# Shaping a minibinder against a hydrogenase expression/formation protein

The starting design is a 92-residue minibinder that lays its first strand alongside a strand of its target, a hydrogenase expression/formation protein from Cellvibrionales (possibly just one domain of it). All structures and binding outcomes here come from computer prediction, not experiment.

Target sequence: MTLDTDIIFTTEQQKTTGNVLPLLHEIRHALDTLVDEKKPTIIDLRRIPLSADDEEKLETFLGTGEVRAEISALGPTVLQETLYSGVWIETHYNEHDEVMGKFITIATAPHILLAQDSDMEAGLTRLTHDLDTPLPSTGGSSPDDPPVEQR

Starting binder: MEGTLYFLPEETDDELTIYASVPEAEPFKGIEEDSELYRRMSRLLKRAVVRTMNQWLRDEGRTDVRFVEEHVDVRIGLSGNVRFRLRAPKRH

The predicted pose of the binder on its target:
């Protein structure tokens, strides 16, 4: 392709941005790839020129599915399955409940929900230590007692 | 190269935003986002859309806002659809 410095546009004003349907087709293609190749896709909605009305239309079309997950932190992350299995809306908040990031994640499950190797190693170390700690003098614990839930 | 730019202005007290798009076209198909071609085409598209929208503003008699390339976000889709957002503060 020859790069031409004379790109010339004729204009037509519209009543909508026209950006929602192409994005829905992009999501469809990504889901097709997930089904066929098991390859996930992450679409960063903040990098796409979308109006607030566009975002509302997109989320309304995608709808709300059965699975919701929340990573509780000073800036929580919410993952909501849409009506389309494998398509998730992933929203990142700051500590003031403001949206800092929003993604369409096309995956069997969003990767952010998986325990990371370093966290699992730390968990093993902690569990090992807690099981090696001498029994309390006032109410013996044993391996049969439920452990305190760990992250 | 010629084409039709579809656009929708969105205005607040302090800003003008224009959402614009170009339909799928062969010159824009299959351009990988991390490629040199993508970067070069993006610059050409930003220049063209700024020129086009500033002309529209002049035709509308608007003098309170003017776009420059730094006001433009562009995305070239693999299918050849191009999407723009131009956002600038009103001057005064």
């Amino acid at each position: 392709m020859t790069l031409d410095t004379d790109i010339i546009f004729t204009t037509e004003q519209q009543k909508t941005t026209g950006n929602v349907l192409p994005l829905l087709h992009e999501i469809r293609h990504a889901l097709d790839t997930l089904v066929d190749e098991k390859k996930p896709t992450i679409i960063d909605l903040r990098r796409i020129p979308l109006s607030a009305d566009d975002e509302e239309k997109l989320e309304t079309f995608l709808g709300t599915g059965e699975v919701r997950a929340e990573i509780s932190a000073l800036g929580p992350t919410v993952l909501q399955e849409t009506l389309y299995s494998g398509v998730w809306i992933e929203t990142h908040y700051n500590e003031h409940d403001e949206v800092m990031g929003k993604f369409i994640t096309i995956a069997t499950a969003p990767h952010i929900l998986l325990a990371q190797d370093s966290d699992m190693e730390a968990g093993l170390t902690r569990l090992t230590h807690d099981l090696d700690t001498p029994l309390p003098s006032t109410g013996g614990s044993s391996p049969d007692d439920p452990p305190v839930e760990q992250r | 190269m010629e084409g039709t730019l579809y656009f929708l202005p969105e205005e607040t007290d302090d800003e003008l935003t224009i959402y614009a798009s170009v339909p799928e076209a062969e010159p824009f198909k299959g351009i990988e986002e991390d490629s040199e071609l993508y970067r070069r085409m993006s610059r050409l598209l930003k220049r063209a859309v700024v020129r086009t929208m500033n002309q529209w503003l002049r035709d509308e008699g608007r003098t309170d806002v003017r776009f420059v390339e730094e006001h433009v976000d562009v995305r070239i889709g693999l299918s050849g659809n191009v999407r723009f957002r131009l956002r600038a503060p009103k001057r005064h």

Binder Met1, Gly3, Leu5 and Phe7 form backbone hydrogen bonds along the target from Asp6 to Gln14, while the binder's helix covers target Leu3, Ile7 and Phe9. Further along, binder Tyr19, Arg75, Arg83 and Arg85 gather around target Ile48 and Pro49. Each round mutates the best design so far and is judged against it.

## The paired strands

Round 1 changes phenylalanine 7 to glutamine. The ring lies against target Thr11, Glu12 and Gln13. The result is a predicted loss, with no reliable placement of the binder. A flexible, polar side chain probably covers this stretch less well than a flat ring.

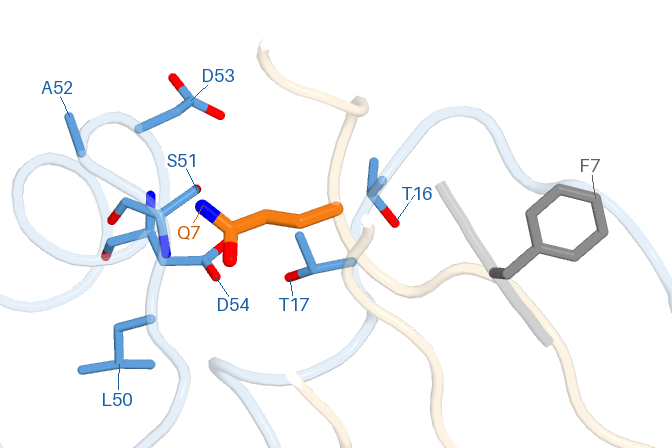
Phenylalanine 7 to glutamine, overlaid on the earlier pose, with the old side chain gray, the new one orange, and target Thr16, Thr17 and Leu50 to Asp54 blue. Only one of the repeated predictions is pictured each time, with dashes for its possible hydrogen bonds; the discussion ignores those that don't recur across predictions.

Round 2 takes tyrosine 6, which rests on target Glu12 and Gln14, to arginine. This is a predicted loss, and the binding mode becomes uncertain. Arginine could in principle pair with the glutamate, but the ring's packing seems more valuable.

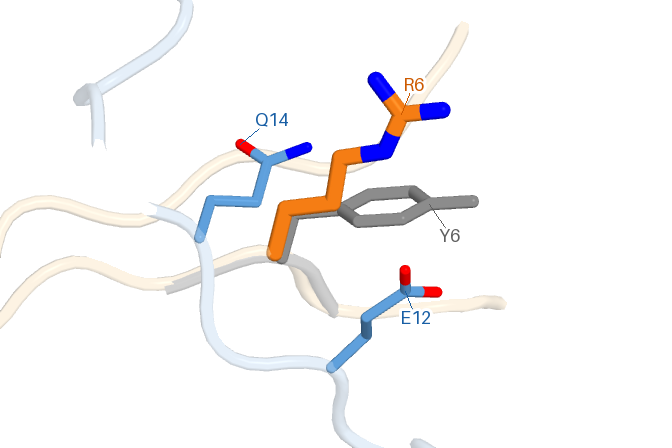
Tyrosine 6 to arginine, overlaid on the earlier pose, beside target Glu12 and Gln14.

In round 3, leucine 5 goes to valine. The leucine touches target Phe9, and its backbone bonds to target Thr10 and Glu12. A predicted loss follows, without a dependable pose. Valine suits strands, but may have the wrong length or shape here.

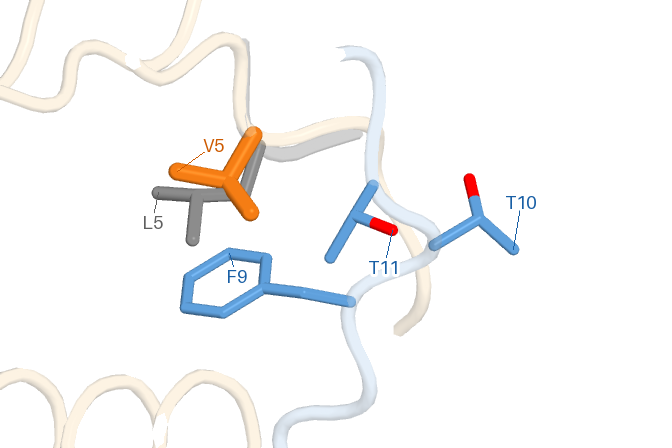
Leucine 5 to valine, near target Phe9, Thr10 and Thr11.

Round 4 tries leucine 5 to isoleucine at the same contact with target Phe9. It too brings a predicted loss and an unresolved complex. These side chains are isomers, so shape is the likely issue: isoleucine, like valine, branches right beside the backbone.

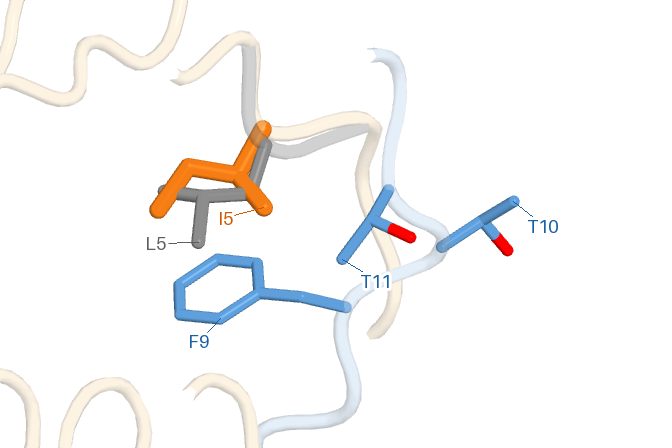
Leucine 5 to isoleucine, overlaid on the earlier pose, with target Phe9, Thr10 and Thr11.

## The Ile48–Pro49 loop and the neighboring strand

Round 5 changes arginine 75, on the binder's third strand, to tyrosine. The arginine forms a salt bridge with target Glu26 and touches target Ile48. The mutation gives a predicted gain and is carried forward. Tyr75 keeps the Ile48 contact without the salt bridge, and binder Leu44 leaves target Leu3. Removing a positive charge near target Arg47 may be what helps.

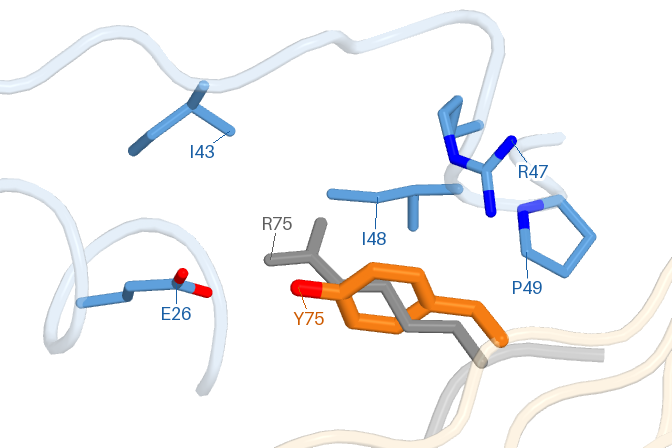
Arginine 75 to tyrosine, among target Glu26, Arg47, Ile48 and Pro49.

Round 6 shortens arginine 85, a fourth-strand residue lying against target Pro49, to serine. The predicted loss is large, and no trustworthy pose emerges. Arginine's long carbon chain can serve as a packing surface, which serine probably cannot replace.

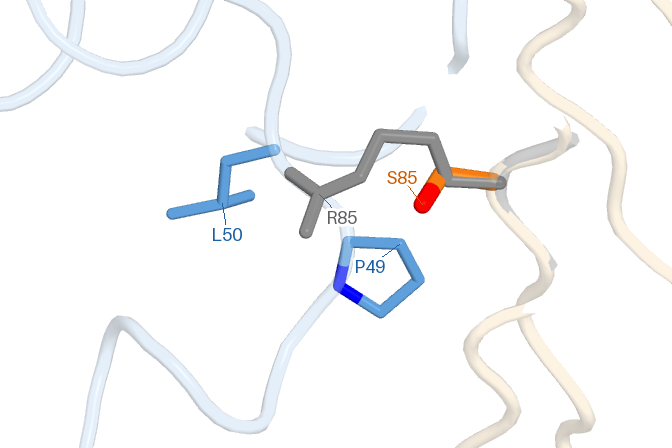
Arginine 85 to serine, overlaid on the earlier pose, near target Pro49 and Leu50.

Round 7 changes leucine 5, now touching target Phe9 and Thr11, to phenylalanine. This produces a large predicted loss and leaves the binder's position in doubt. With smaller, reshaped and larger side chains all losing, the space appears closely fitted to leucine.

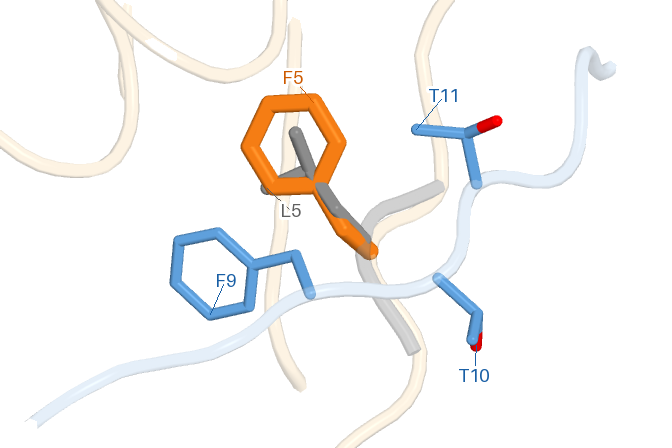
Leucine 5 to phenylalanine, overlaid on the earlier pose, beside target Phe9, Thr10 and Thr11.

Round 8 converts tyrosine 19 to phenylalanine on the second strand, where the ring meets target Thr17, Pro49, Leu50 and Ser51. The prediction is essentially unchanged, so tyrosine stays. Phe19 keeps the same partners, suggesting that the hydroxyl contributes little.

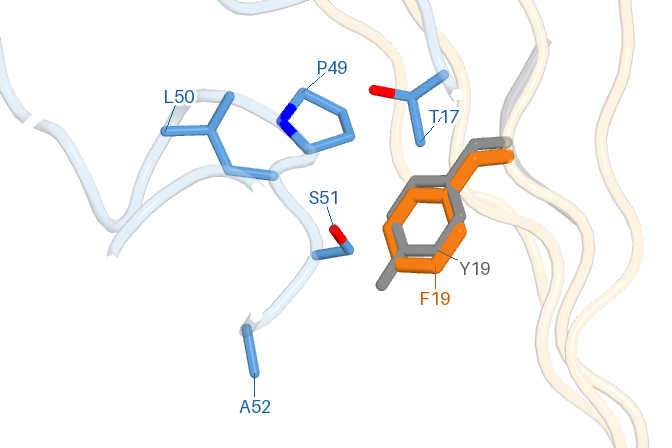
Tyrosine 19 to phenylalanine, against target Thr17, Pro49, Leu50 and Ser51.

Round 9 combines threonine 4 to proline, phenylalanine 7 to leucine and arginine 51 to isoleucine. Binder Thr4 grazes target Thr10 and Glu12, Phe7 covers target Thr11 to Gln13, and Arg51 hydrogen-bonds to the backbone of target Ile7. Together they cause a large predicted loss, with no settled pose. Proline can distort a strand, leucine lacks the ring, and isoleucine cannot supply the hydrogen bond, but their effects cannot be separated.

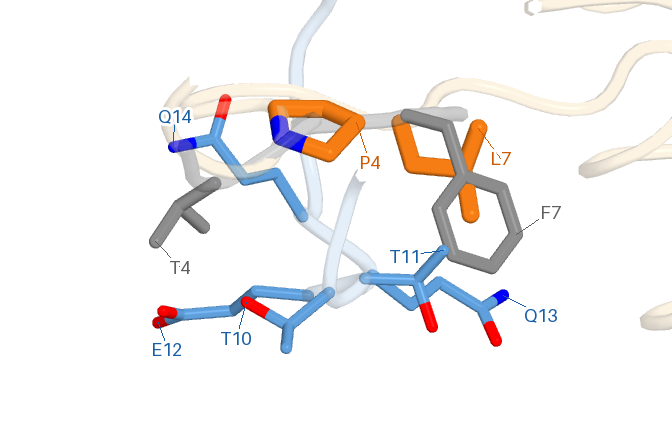
Phenylalanine 7 to leucine and threonine 4 to proline, overlaid on the earlier pose, along target Thr10 to Gln14.

Round 10 brings valine 49 to phenylalanine, tyrosine 75 to isoleucine and arginine 85 to threonine. The old residues brush target Phe9, contact target Ile48 and lean on target Pro49, respectively. The set shows a large predicted loss and cannot be placed reliably. Shortening Arg85 echoes round 6, though the other mutations may contribute.

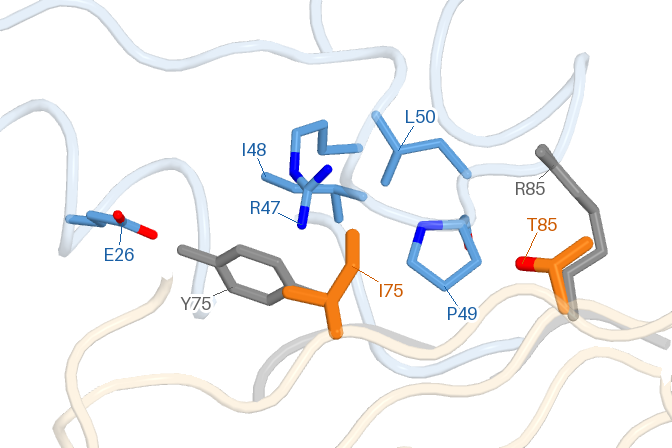
Tyrosine 75 to isoleucine and arginine 85 to threonine, overlaid on the earlier pose, around target Glu26 and Arg47 to Leu50.

Round 11 changes tyrosine 19 to isoleucine, removing the ring from target Thr17 and Pro49 to Ser51. A large predicted loss results, and the pose is uncertain. Since phenylalanine is tolerated, this spot seems to need an aromatic face, beyond simple hydrophobicity.

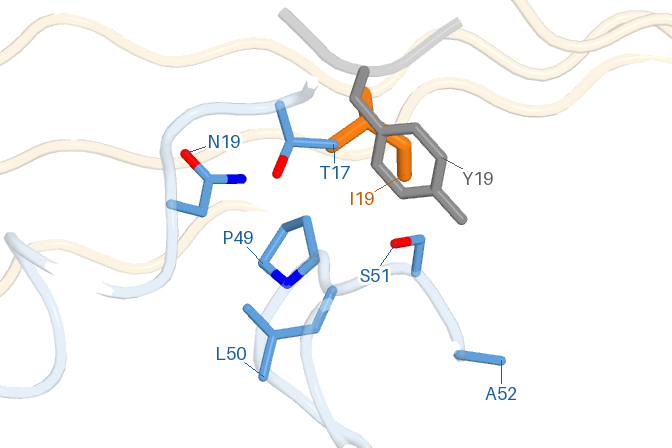
Tyrosine 19 to isoleucine, near target Thr17, Asn19 and Pro49 to Ala52.

Round 12 takes tyrosine 75, the neighbor of target Ile48, to aspartate. Predicted binding holds about level, and tyrosine is retained. Asp75 still touches Ile48 and adds a salt bridge to target Arg47, which may make up for the missing ring.

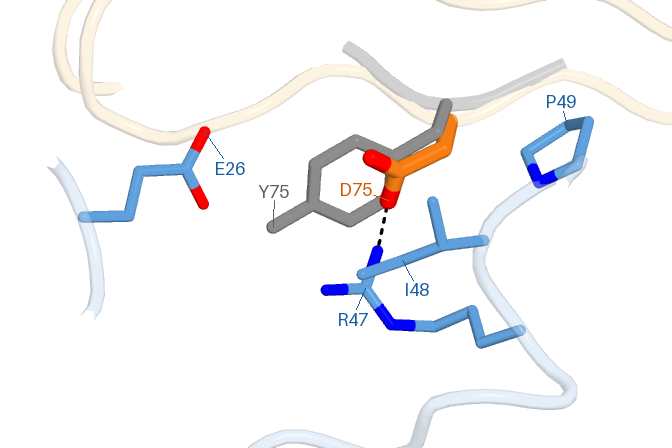
Tyrosine 75 to aspartate, with target Glu26, Arg47, Ile48 and Pro49.

## The target helix and its flanking loops

Round 13 changes arginine 83, which reaches from the fourth strand to target Asn19 and Pro49, to phenylalanine. The predicted gain is large, and this becomes the best design so far. Phe83 keeps those partners and adds target Pro22, Leu23, Glu26 and Ile48. Binder Ala20 and Ser21 now hydrogen-bond to target Asn19, and the backbone of binder Leu78 to target Glu26. The ring appears to fill a mostly nonpolar hollow between helix and loop, where a charged group fits poorly.

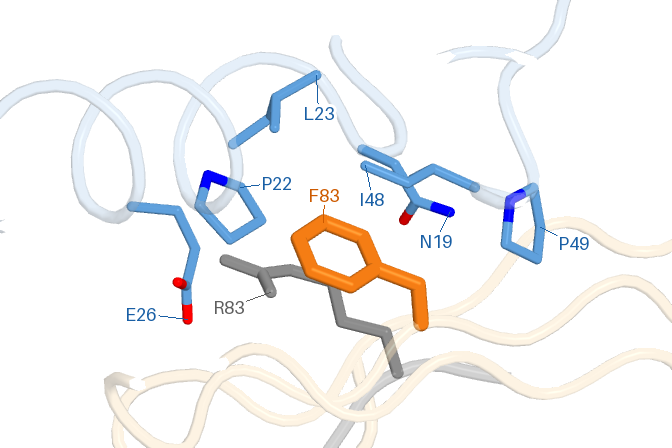
Arginine 83 to phenylalanine, amid target Asn19, Pro22, Leu23, Glu26, Ile48 and Pro49.

Round 14 mutates tyrosine 19, currently against target Pro49, Leu50 and Ser51, to valine. This is a large predicted loss. Val19 reaches only target Gly18 and Ser51, and other contacts shift, with binder Asp34 losing a salt bridge to target Arg47. As with isoleucine, a branched aliphatic group seems a poor substitute for the ring.

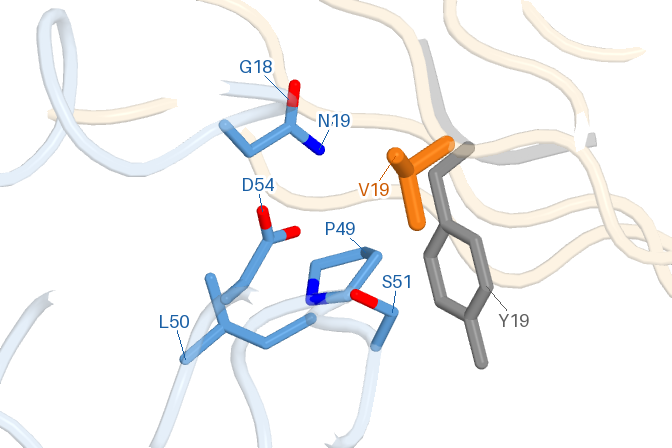
Tyrosine 19 to valine, beside target Gly18, Asn19 and Pro49 to Ser51.

Round 15 joins serine 21 to asparagine, proline 23 to arginine and phenylalanine 83 to tryptophan. Binder Ser21 hydrogen-bonds to target Asn19, Pro23 has no lasting target contact, and Phe83 occupies the hollow. The combination yields a predicted gain, and all three are kept.

Binder Asn21 retains the bond to target Asn19 and adds bonds to the backbone of target Thr17 and Gly18. Binder Arg23 bonds to target Gln14 and the Gly18 backbone, and touches target Pro22. Binder Trp83 preserves the packing while bonding to the backbone of target Asn19. Meanwhile, binder Tyr19 trades target Pro49 and Leu50 for Thr17. Satisfying exposed backbone groups plausibly helps, but no single mutation can be credited.

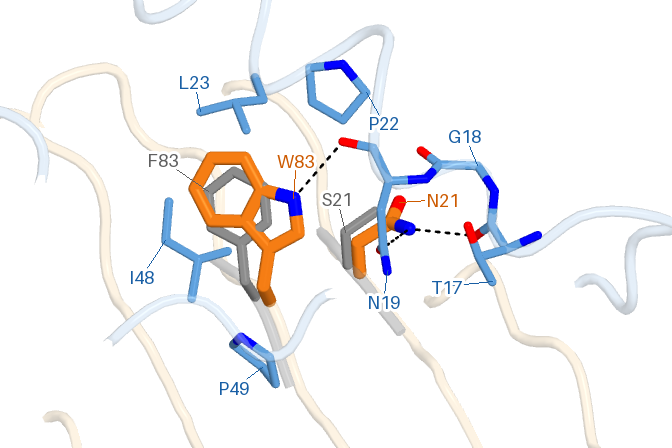
Phenylalanine 83 to tryptophan and serine 21 to asparagine, with target Thr17 to Asn19, Pro22, Leu23, Ile48 and Pro49.

## The strand edge and the Arg47 rim

Round 16 applies phenylalanine 7 to glycine, leucine 8 to aspartate and valine 49 to isoleucine. Binder Phe7 lies on target Thr11 to Gln13, Leu8 on target Lys15 to Thr17, and Val49 just reaches target Phe9. The outcome is a large predicted loss. Binder Ile49 sits more firmly on Phe9, but Gly7 and Asp8 only skim the target, and binder Pro9 leaves target Gln13. Weakened packing along the strand is the likely cause, although the mutations are not tested separately.

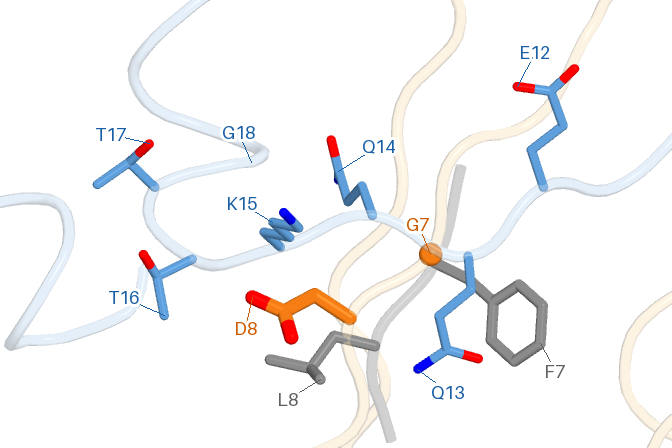
Leucine 8 to aspartate and phenylalanine 7 to glycine, along target Glu12 to Gly18.

Round 17 changes tyrosine 75, now against target Arg47 and Ile48, to phenylalanine. Removing the hydroxyl gives a predicted loss. Phe75 keeps both partners, so its own contacts do not explain the result, though binder Asp34 loses its salt bridge to target Arg47 and binder Arg23 its bond to target Gly18. Given aspartate's earlier tolerance, an oxygen-bearing side chain may suit this position.

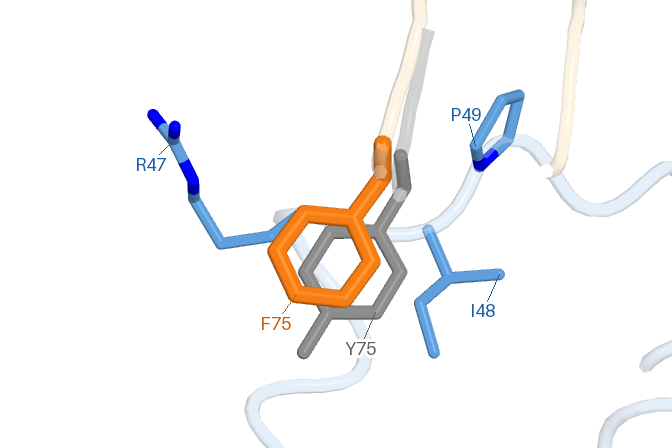
Tyrosine 75 to phenylalanine, next to target Arg47, Ile48 and Pro49.

Round 18 shortens glutamate 33, a loop residue salt-bridged to target Arg47, to aspartate. There is no clear predicted change, and glutamate stays. Asp33 maintains the bridge while neighboring binder Asp34 loses its own, so either acid seems adequate at position 33.

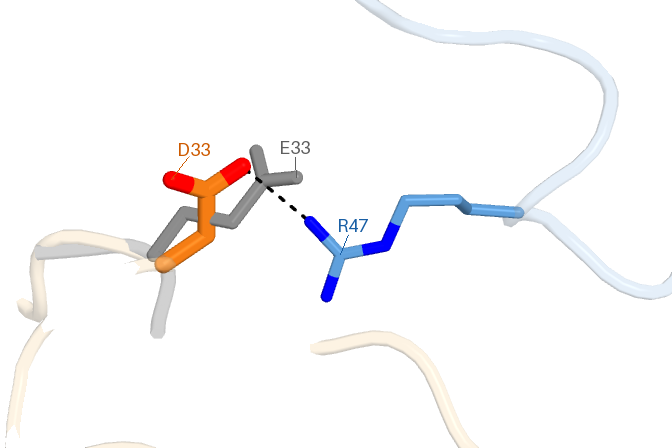
Glutamate 33 to aspartate, facing target Arg47.

## The assembled interface

The best design overall comes from round 15 and carries Asn21, Arg23, Tyr75 and Trp83. It shows a large predicted gain over the start, with a confidently modelled interface.

Final binder: MEGTLYFLPEETDDELTIYANVREAEPFKGIEEDSELYRRMSRLLKRAVVRTMNQWLRDEGRTDVRFVEEHVDVYIGLSGNVWFRLRAPKRH

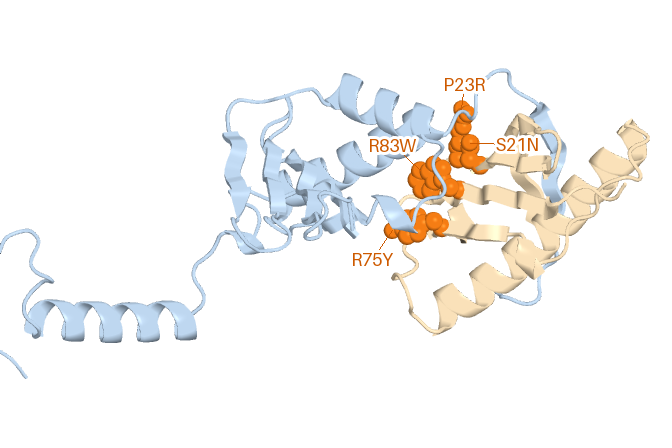
The final complex, with the target pale blue, the binder pale orange, and side chains that differ from the start as orange spheres.

The predictions favor a binder that pairs with the target's strand using Leu5, aromatic rings at positions 6 and 7, and probably Leu8. They favor a large aromatic at binder position 83, in the hollow lined by target Pro22, Leu23, Ile48 and Pro49, supported by a ring at position 19 and the long Arg85.

Around that core, the favored binder residues are polar: Asn21 and Arg23 (tested only together with Trp83) toward the target's Gln14 to Asn19 stretch, and an acid at 33 and tyrosine or perhaps aspartate at 75 near target Arg47. The predictions argue against reshaping Leu5, stripping the rings from positions 6, 7 or 19, shortening Arg85, placing phenylalanine at 75, or leaving arginine at 75 or 83.